Nanobody variants against a DUF1905 domain-containing protein

This site posed a problem of mixed chemistry. On the target, a DUF1905 domain-containing protein from Pseudomonadota, aromatic side chains lay among arginines, a lysine and small polar residues. A binder had to cover the greasy surfaces without depriving the polar groups of partners. All structures and binding effects here were computed, not measured.

Target sequence: MRASIASSGTQSVYRFRAKLWRWSAGKTAWYFITLPAKVSREVRLVDAGPRRTGFGSLRVEVTLGSSTWQTSIFPSAPLKAYLLPVKAQVRKKEGLLEGRQMNVQLVVRRGG

Starting nanobody sequence: QVQLQESGGGLEQAGDSLRLSCAASGLTGPVIAQGWFRQAPGKEREFVAYIDVILKGKYYTNSVKGRFTISRDNAKNTVYLQMNSLKPEDTAVYYCARREYLVDYDDDVEEDYWGQGTQVTVSS

Co-folded model of the target and the binder:
């Protein structure tokens, strides 16, 4: 579904199910969703094409439940996948729990 | 702001080893990745090696696997690239890079920081 795609560049919409997981470093805890392999390969082509000149990241619009926000997804070489951080405001509003399957929509903007 | 300073570059012969260092100083934020990139004359900068701090993994571009090792010394806030079995095609300016990421209440902010580079030249 592409009806609400932005005014600049080509946009792609991805829908998938994934689980929230938690990563801790000292007193700080961060929460991520791992994009499925197929989705990760597609967004990788948008992010870097054939060569990577930096770490890589891709700005996305994310929808989970009633929440929509903008964030970046990051490649993870160990997982061969992209990670989507989920901020505390969204986790609280949507009642998200570690390990729960969730429906995720990503809108990826392809800038010029 | 984070400042990165590379050191250890130089002129080597094929087969030799060299160790690059990248010291971080200044105000540092939460780090999620640290790595090395290189740029040969007339070419685009390319990825060499990186540490994924979140999953504690190390990743290398294919041309350096088995020859290069990336490591961290957290006490010295320094990242290293041990380069063994050097080849003429390793000749480049080597840049260290650090990705910091802050997820706050309203926004996510990512910042990539780059050093000024150190020259590595490998003669046959």
């Amino acid at each position: 579904m592409r009806a609400s795609i932005a005014s600049s560049g080509t946009q792609s919409v991805y829908r998938f199910r994934a689980k929230l997981w938690r990563w801790s470093a000292g007193k700080t805890a961060w929460y991520f969703i791992t994009l499925p392999a197929k989705v990760s390969r597609e967004v990788r082509l948008v992010d870097a094409g054939p060569r990577r000149t930096g770490f890589g990241s891709l700005r996305v619009e994310v929808t989970l439940g009633s929440s929509t926000w903008q964030t970046s997804i990051f490649p993870s070489a160990p997982l061969k996948a992209y990670l989507l951080p989920v901020k505390a405001q969204v986790r609280k509003k949507e009642g998200l729990l570690e390990g729960r399957q969730m429906n995720v929509q990503l809108v990826v903007r392809r800038g010029g | 702001q984070v400042q990165l300073q590379e050191s250890g570059g130089g002129l080597e012969q094929a087969g030799d080893s060299l160790r690059l260092s990248c010291a971080a100083s200044g105000l540092t934020g939460p780090v999620i990745a640290q790595g090395w990139f290189r740029q040969a004359p007339g070419k685009e900068r390319e990825f060499v090696a990186y540490i994924d701090v979140i999953l504690k993994g190390k990743y290398y571009t294919n041309s350096v696997k088995g020859r290069f090792t990336i490591s961290r010394d957290n006490a010295k806030n320094t990242v290293y690239l041990q380069m063994n079995s050097l080849k003429p095609e390793d000749t480049a300016v080597y840049y260290c890079a650090r990705r910091e990421y802050l997820v706050d209440y309203d926004d996510d902010v990512e910042e990539d920081y780059w050093g000024q580079g150190t020259q590595v030249t490998v003669s046959s």

Numbering runs sequentially along each chain, without an antibody scheme. Every swap was made in the nanobody, on the running best of the time.

1. Per the model, p.Tyr105Ser probably left affinity about the same. This CDR3 tyrosine had only grazed target Lys87, and serine made no lasting contact, so the ring apparently contributed little. The starting design remained the running best.

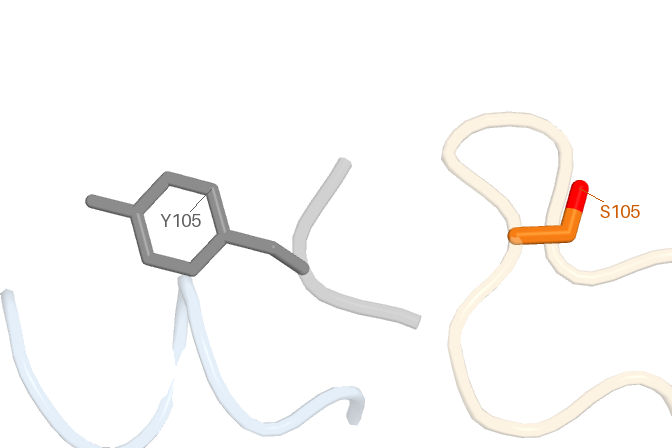
The p.Tyr105Ser swap, with the old side chain gray and the new one orange; target residues, blue in these close-ups, were too distant to draw here. Each close-up shows one of several predicted models, with close polar atoms joined by dashes; only those that persist from model to model count as bonds in the text.

2. The predicted effect of p.Arg99Val on binding was strongly unfavorable. In CDR3, arginine had lain against target Phe55 and hydrogen-bonded to the backbone of target Gly56. The variant could not be placed with confidence and was dropped. Valine probably lacked both the reach and the hydrogen-bond donor for that double role.

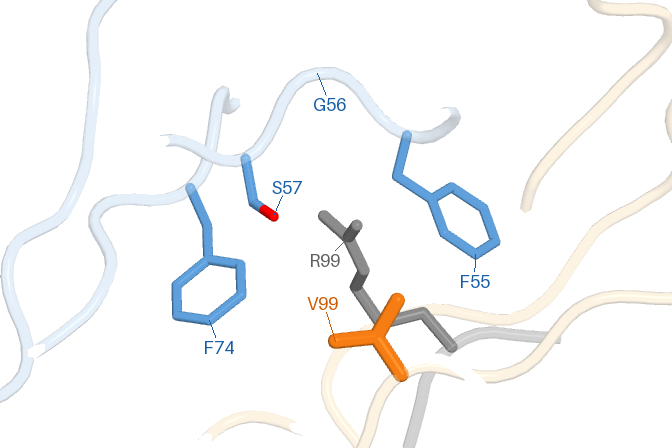
The p.Arg99Val swap near target Phe55, Gly56, Ser57 and Phe74.

3. Relative to the running best, p.Gly35Met, p.Ile54Trp, p.Arg99Trp and p.Tyr105Ser together were predicted to bind far worse. No reliable complex emerged, and the set was discarded. Binder Ile54 in CDR2 had nestled against target Trp21, Trp23 and Phe32, where tryptophan may have been too bulky, but replacing binder Arg99 could also explain the loss.

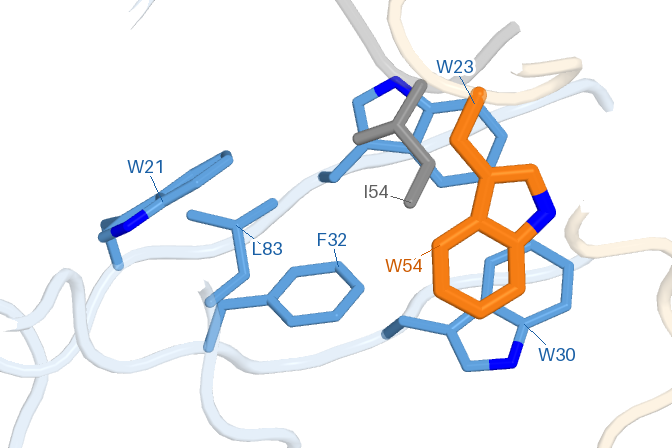
The p.Ile54Trp swap among target Trp21, Trp23, Trp30, Phe32 and Leu83.

4. For p.Tyr59Arg, p.Ala97Ile, p.Tyr101Arg and p.Tyr105Met, the computed verdict was strongly unfavorable. The binding arrangement became uncertain, and none was kept. Binder Tyr101 had covered target Trp30, Phe74 and Pro85, while binder Tyr59 and Ala97 had touched target Ala77 and Phe55, respectively. Added charge or bulk may have suited these nonpolar surfaces poorly.

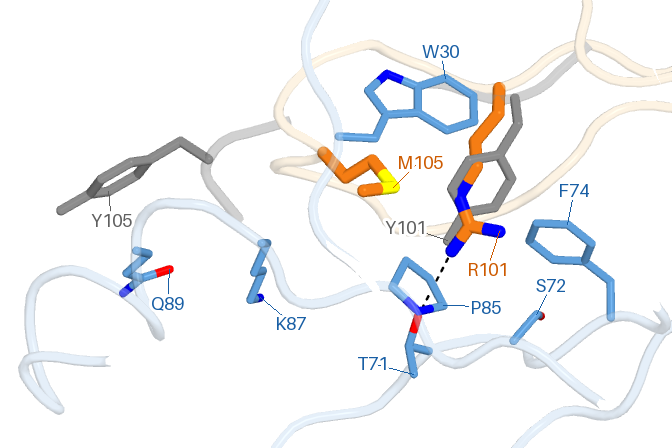
The p.Tyr101Arg and p.Tyr105Met swaps near target Trp30, Phe74, Pro85 and Lys87.

5. The model suggested that p.Pro30Leu with p.Leu55Ile raised affinity. In CDR1, proline had touched only target Trp30, whereas leucine also reached target Trp23 and Phe32. Isoleucine preserved the CDR2 contacts with target Pro78 and Leu79. Fuller coverage of the aromatic cluster was a plausible cause, though neither swap was tested alone. This became the running best.

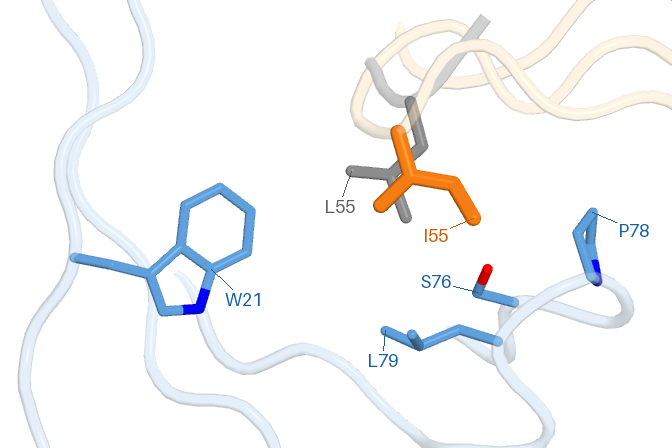
The p.Leu55Ile swap beside target Trp21, Ser76, Pro78 and Leu79.

6. The modelled effect of p.Gly57Pro on binding was heavily unfavorable. Proline pressed against target Pro78, which glycine had only brushed, but binder Tyr50 lost its contact with that same residue. The rigid ring may have distorted CDR2, and glycine was retained.

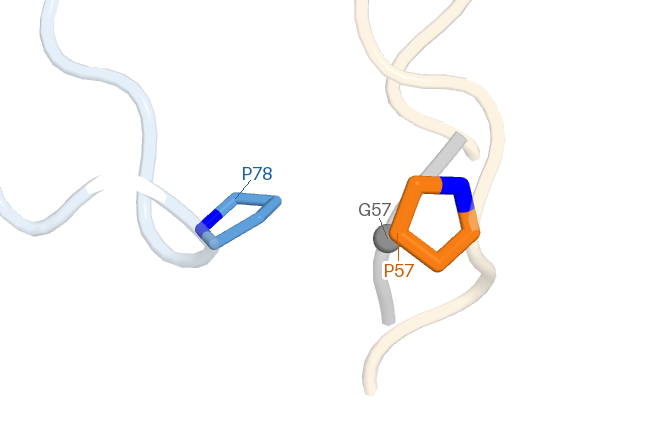
The p.Gly57Pro swap next to target Pro78.

7. Compared with the running best, p.Arg99His with p.Tyr101Val was expected to bind much worse. Histidine still met target Phe55 and Phe74 but lost the hydrogen bond to target Gly56. Valine kept target Phe74 while giving up Trp30, Pro85 and a hydrogen bond to Thr71. Both replacements seemed too short, and neither was kept.

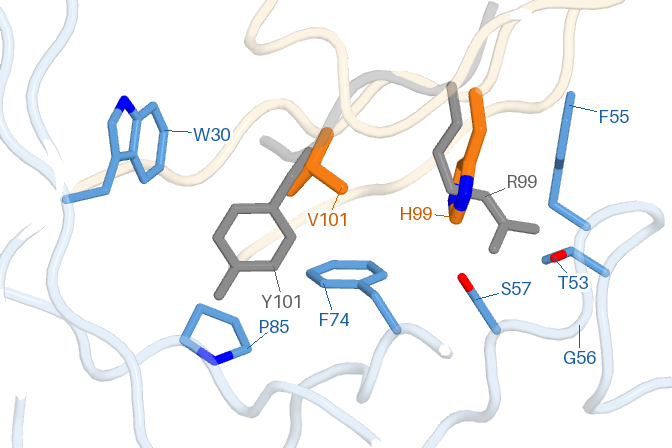
The p.Arg99His and p.Tyr101Val swaps near target Trp30, Phe55, Gly56, Phe74 and Pro85.

8. For p.Val109Tyr, the predicted binding verdict was favorable. Both the old and new CDR3 side chains merely skimmed target Arg59, and binder Tyr101 lost its hydrogen bond to target Thr71, so the contacts did not explain the gain. The variant became the running best.

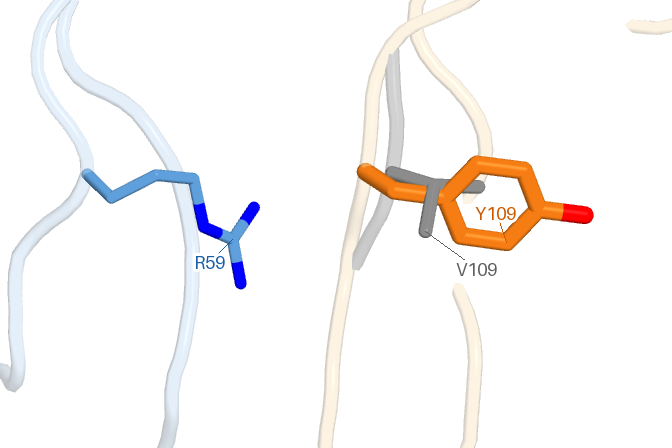
The p.Val109Tyr swap beside target Arg59.

9. According to the model, p.Leu30Tyr, p.Ile55Leu, p.Gly57Trp and p.Asp108Ser together probably cut affinity sharply. Binder Asp108 had formed a salt bridge with target Lys87 and hydrogen bonds with target Arg59, Trp69 and Gln70; neutral serine kept none of these. Binder position 30 also lost target Trp23. The broken polar network was a likely contributor, and the set was dropped.

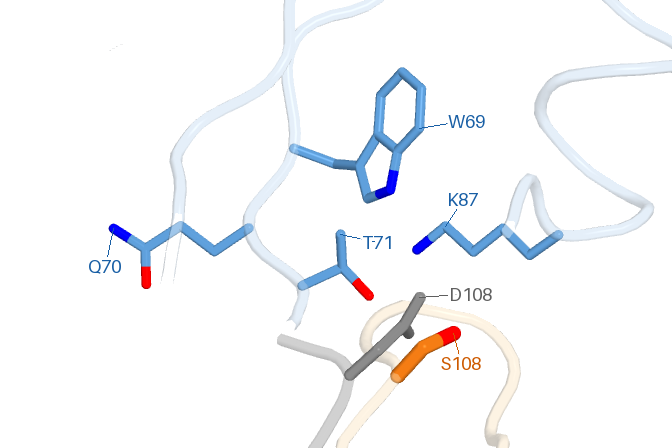
The p.Asp108Ser swap among target Trp69, Gln70, Thr71 and Lys87.

10. The computed effect of p.Ile54Trp, p.Asp106Leu, p.Asp107His and p.Asp108Phe on binding was severely unfavorable. The variant had no dependable placement and was set aside. Binder Asp107 and Asp108 had paired with target Arg59 and Lys87, respectively. Removing acids from this basic patch plausibly hurt, although crowding at binder position 54 may also have mattered.

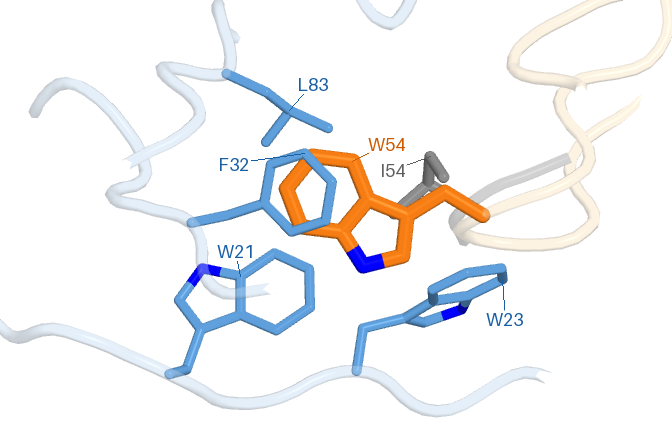
The p.Ile54Trp swap, laid onto the earlier pose, near target Trp21, Trp23, Phe32 and Leu83.

11. Against the running best, p.Gln34Asn, p.Tyr101His, p.Val103Leu and p.Asp112Thr were predicted to bind far worse. Histidine and leucine kept their predecessors' partners, and threonine gained contact with target Phe55, but binder Asp107 lost its salt bridge to target Arg59. These modest shifts did not clearly explain so large a decline. Nothing was carried forward.

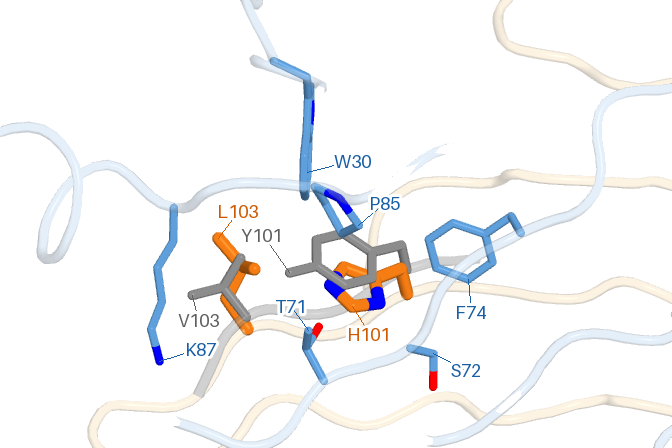
The p.Tyr101His and p.Val103Leu swaps near target Trp30, Phe74, Pro85 and Lys87.

12. For p.Val103Tyr with p.Asp104Tyr, the modelled binding verdict was strongly unfavorable. Binder Tyr103 added contact with target Val86, but binder positions 104 and 105 lost their backbone hydrogen bonds to target Lys87, and the salt bridge to target Arg59 disappeared. The adjacent rings may have displaced this stretch of CDR3. Both were discarded.

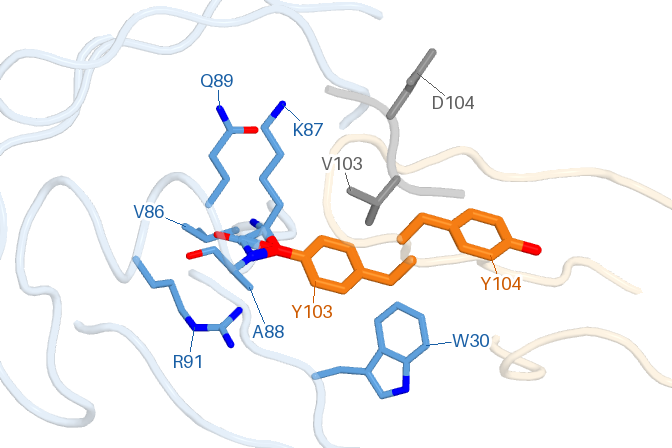
The p.Val103Tyr and p.Asp104Tyr swaps near target Trp30, Val86, Lys87 and Gln89.

13. In the model, p.Tyr50His, p.Ile55Val, p.Gly57Asn and p.Arg98Lys probably lowered affinity greatly. Binder Tyr50 had spanned target Phe55, Ala77 and Pro78, whereas histidine reached only Phe55. Valine no longer rested on target Pro78 and Leu79. Smaller side chains apparently loosened CDR2 from this short helix, and the running best stood.

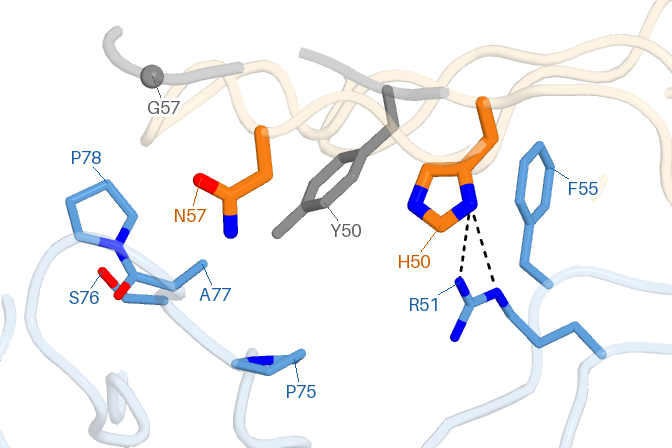
The p.Tyr50His and p.Gly57Asn swaps near target Phe55, Ser76, Ala77 and Pro78.

14. The predicted effect of p.Gly57Ser on binding was roughly nil. Serine gained contact with target Pro78 while binder Ile55 lost it. A small residue that left the backbone flexible thus seemed tolerable where proline had not been. The swap was not adopted.

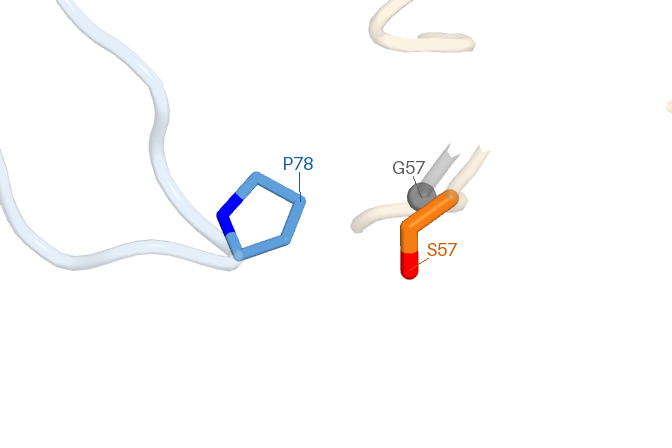
The p.Gly57Ser swap next to target Pro78.

15. Relative to the running best, p.Gln34Val, p.Ile55Gly, p.Arg99Ser and p.Tyr101Arg were expected to bind much worse. Glycine gave up close contact with target Pro78 and Leu79, and serine lost target Phe74 and the Gly56 hydrogen bond. Binder Arg101 kept the tyrosine's partners and bonded to the backbone of target Ser72, which apparently could not compensate. The set was dropped.

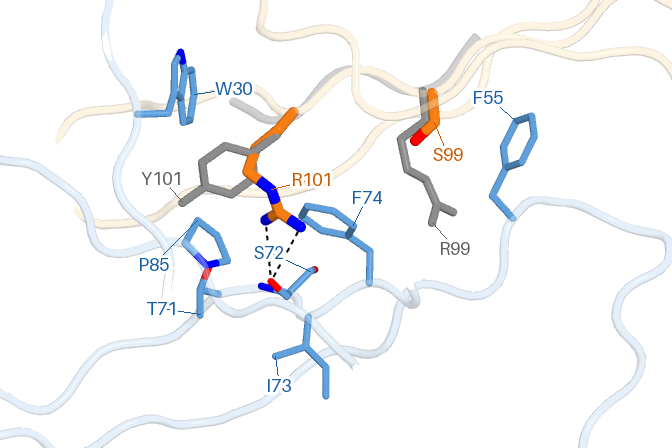
The p.Tyr101Arg and p.Arg99Ser swaps near target Trp30, Phe55, Ser72, Phe74 and Pro85.

16. For p.Ile32Ser, p.Val53Leu, p.Arg99Phe and p.Tyr105Phe, the computed binding verdict was heavily unfavorable. No trustworthy complex was obtained, and none was kept. Binder Ile32 and Arg99 had both leaned on target Phe74. Serine offered little nonpolar surface, and phenylalanine could not supply arginine's hydrogen bond, so either might have contributed.

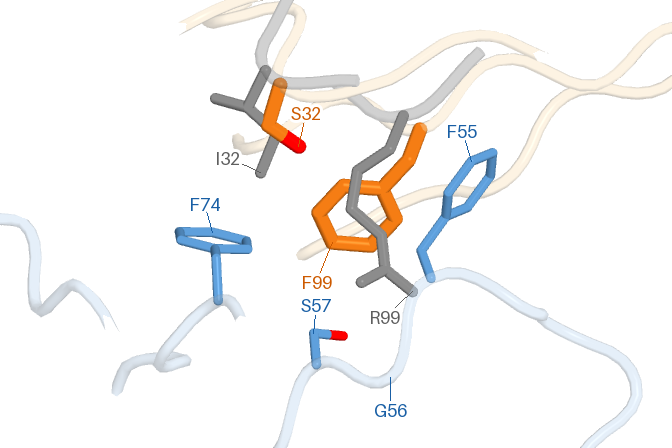
The p.Arg99Phe and p.Ile32Ser swaps near target Phe55, Gly56, Ser57 and Phe74.

17. Per the model, p.Ile55Leu, p.Lys58Thr, p.Val103Glu and p.Asp104Gly together probably boosted affinity. Leucine still covered target Pro78 and Leu79, and threonine made no steady contact. Glutamate lay against target Trp30 and Lys87, perhaps complementing the lysine's charge, while glycine preserved the backbone hydrogen bond to that lysine. Framework Glu44 and Arg45 of the binder newly engaged target Arg52. No swap could be credited alone, and all four entered the running best.

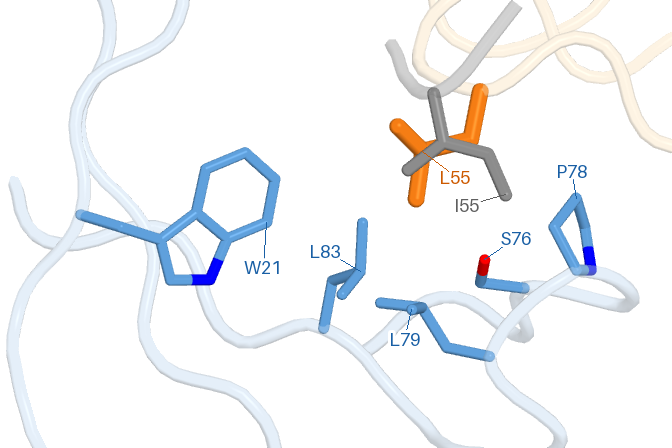
The p.Ile55Leu swap beside target Trp21, Ser76, Pro78, Leu79 and Leu83.

18. The modelled effect of p.Arg98Tyr with p.Gly104His on binding was unfavorable. Binder position 98 stayed marginal to target Phe55, and histidine kept the backbone bond to target Lys87. However, binder Asp108 lost hydrogen bonds to target Trp69 and Thr71, suggesting an indirect shift in CDR3. Neither swap was kept.

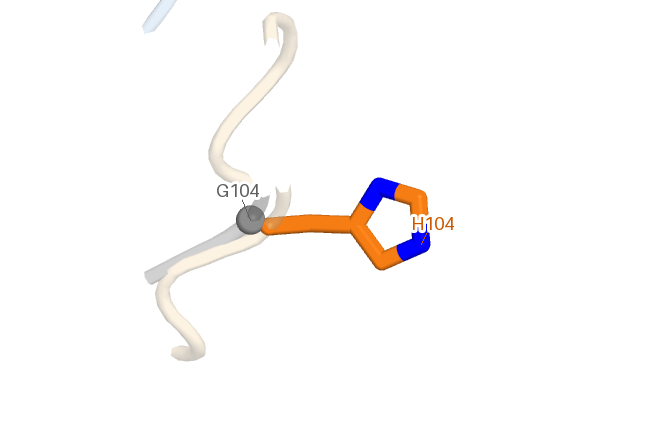
The p.Gly104His swap, with no target residue close enough to draw.

The best design overall was variant 17, which had a confidently modelled interface and was predicted to bind far better than the start. It carried p.Pro30Leu, p.Lys58Thr, p.Val103Glu, p.Asp104Gly and p.Val109Tyr, with position 55 back at its original leucine.

Final nanobody sequence: QVQLQESGGGLEQAGDSLRLSCAASGLTGLVIAQGWFRQAPGKEREFVAYIDVILKGTYYTNSVKGRFTISRDNAKNTVYLQMNSLKPEDTAVYYCARREYLEGYDDDYEEDYWGQGTQVTVSS

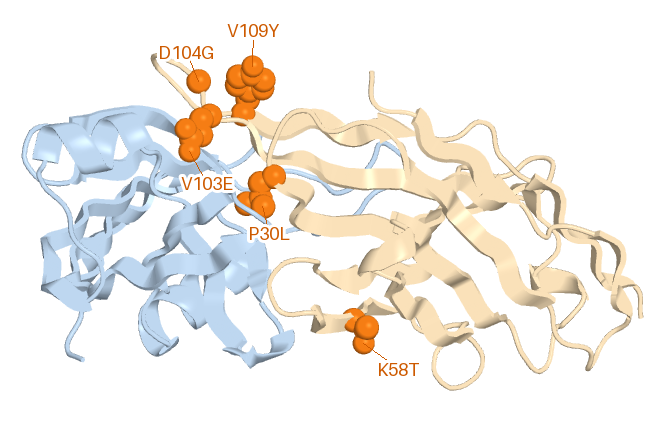
The whole final complex, with the target pale blue, the binder pale orange and side chains differing from the start as orange spheres.

On the target's nonpolar surfaces, the predictions favored medium aliphatic side chains at binder positions 30 and 54 against target Trp23 and Phe32, and leucine or isoleucine at 55 against target Pro78 and Leu79. They favored binder Tyr101 across target Trp30, Phe74 and Pro85, and binder Phe37, Tyr50 and Arg99 around target Phe55, with the arginine also bonding to the backbone of target Gly56.

On the basic side, the predictions favored an acidic CDR3, with binder Asp108 paired to target Lys87, binder Glu110 to target Arg59, and the loop's backbone free to hydrogen-bond. They argued most directly against valine at binder position 99 and proline at 57. Less certainly, because the swaps came in groups, they disfavored any other replacement tried for binder Arg99 or Tyr101, tryptophan at 54, smaller residues at 50 and 55, bulky rings at 104, and loss of the acid at 108.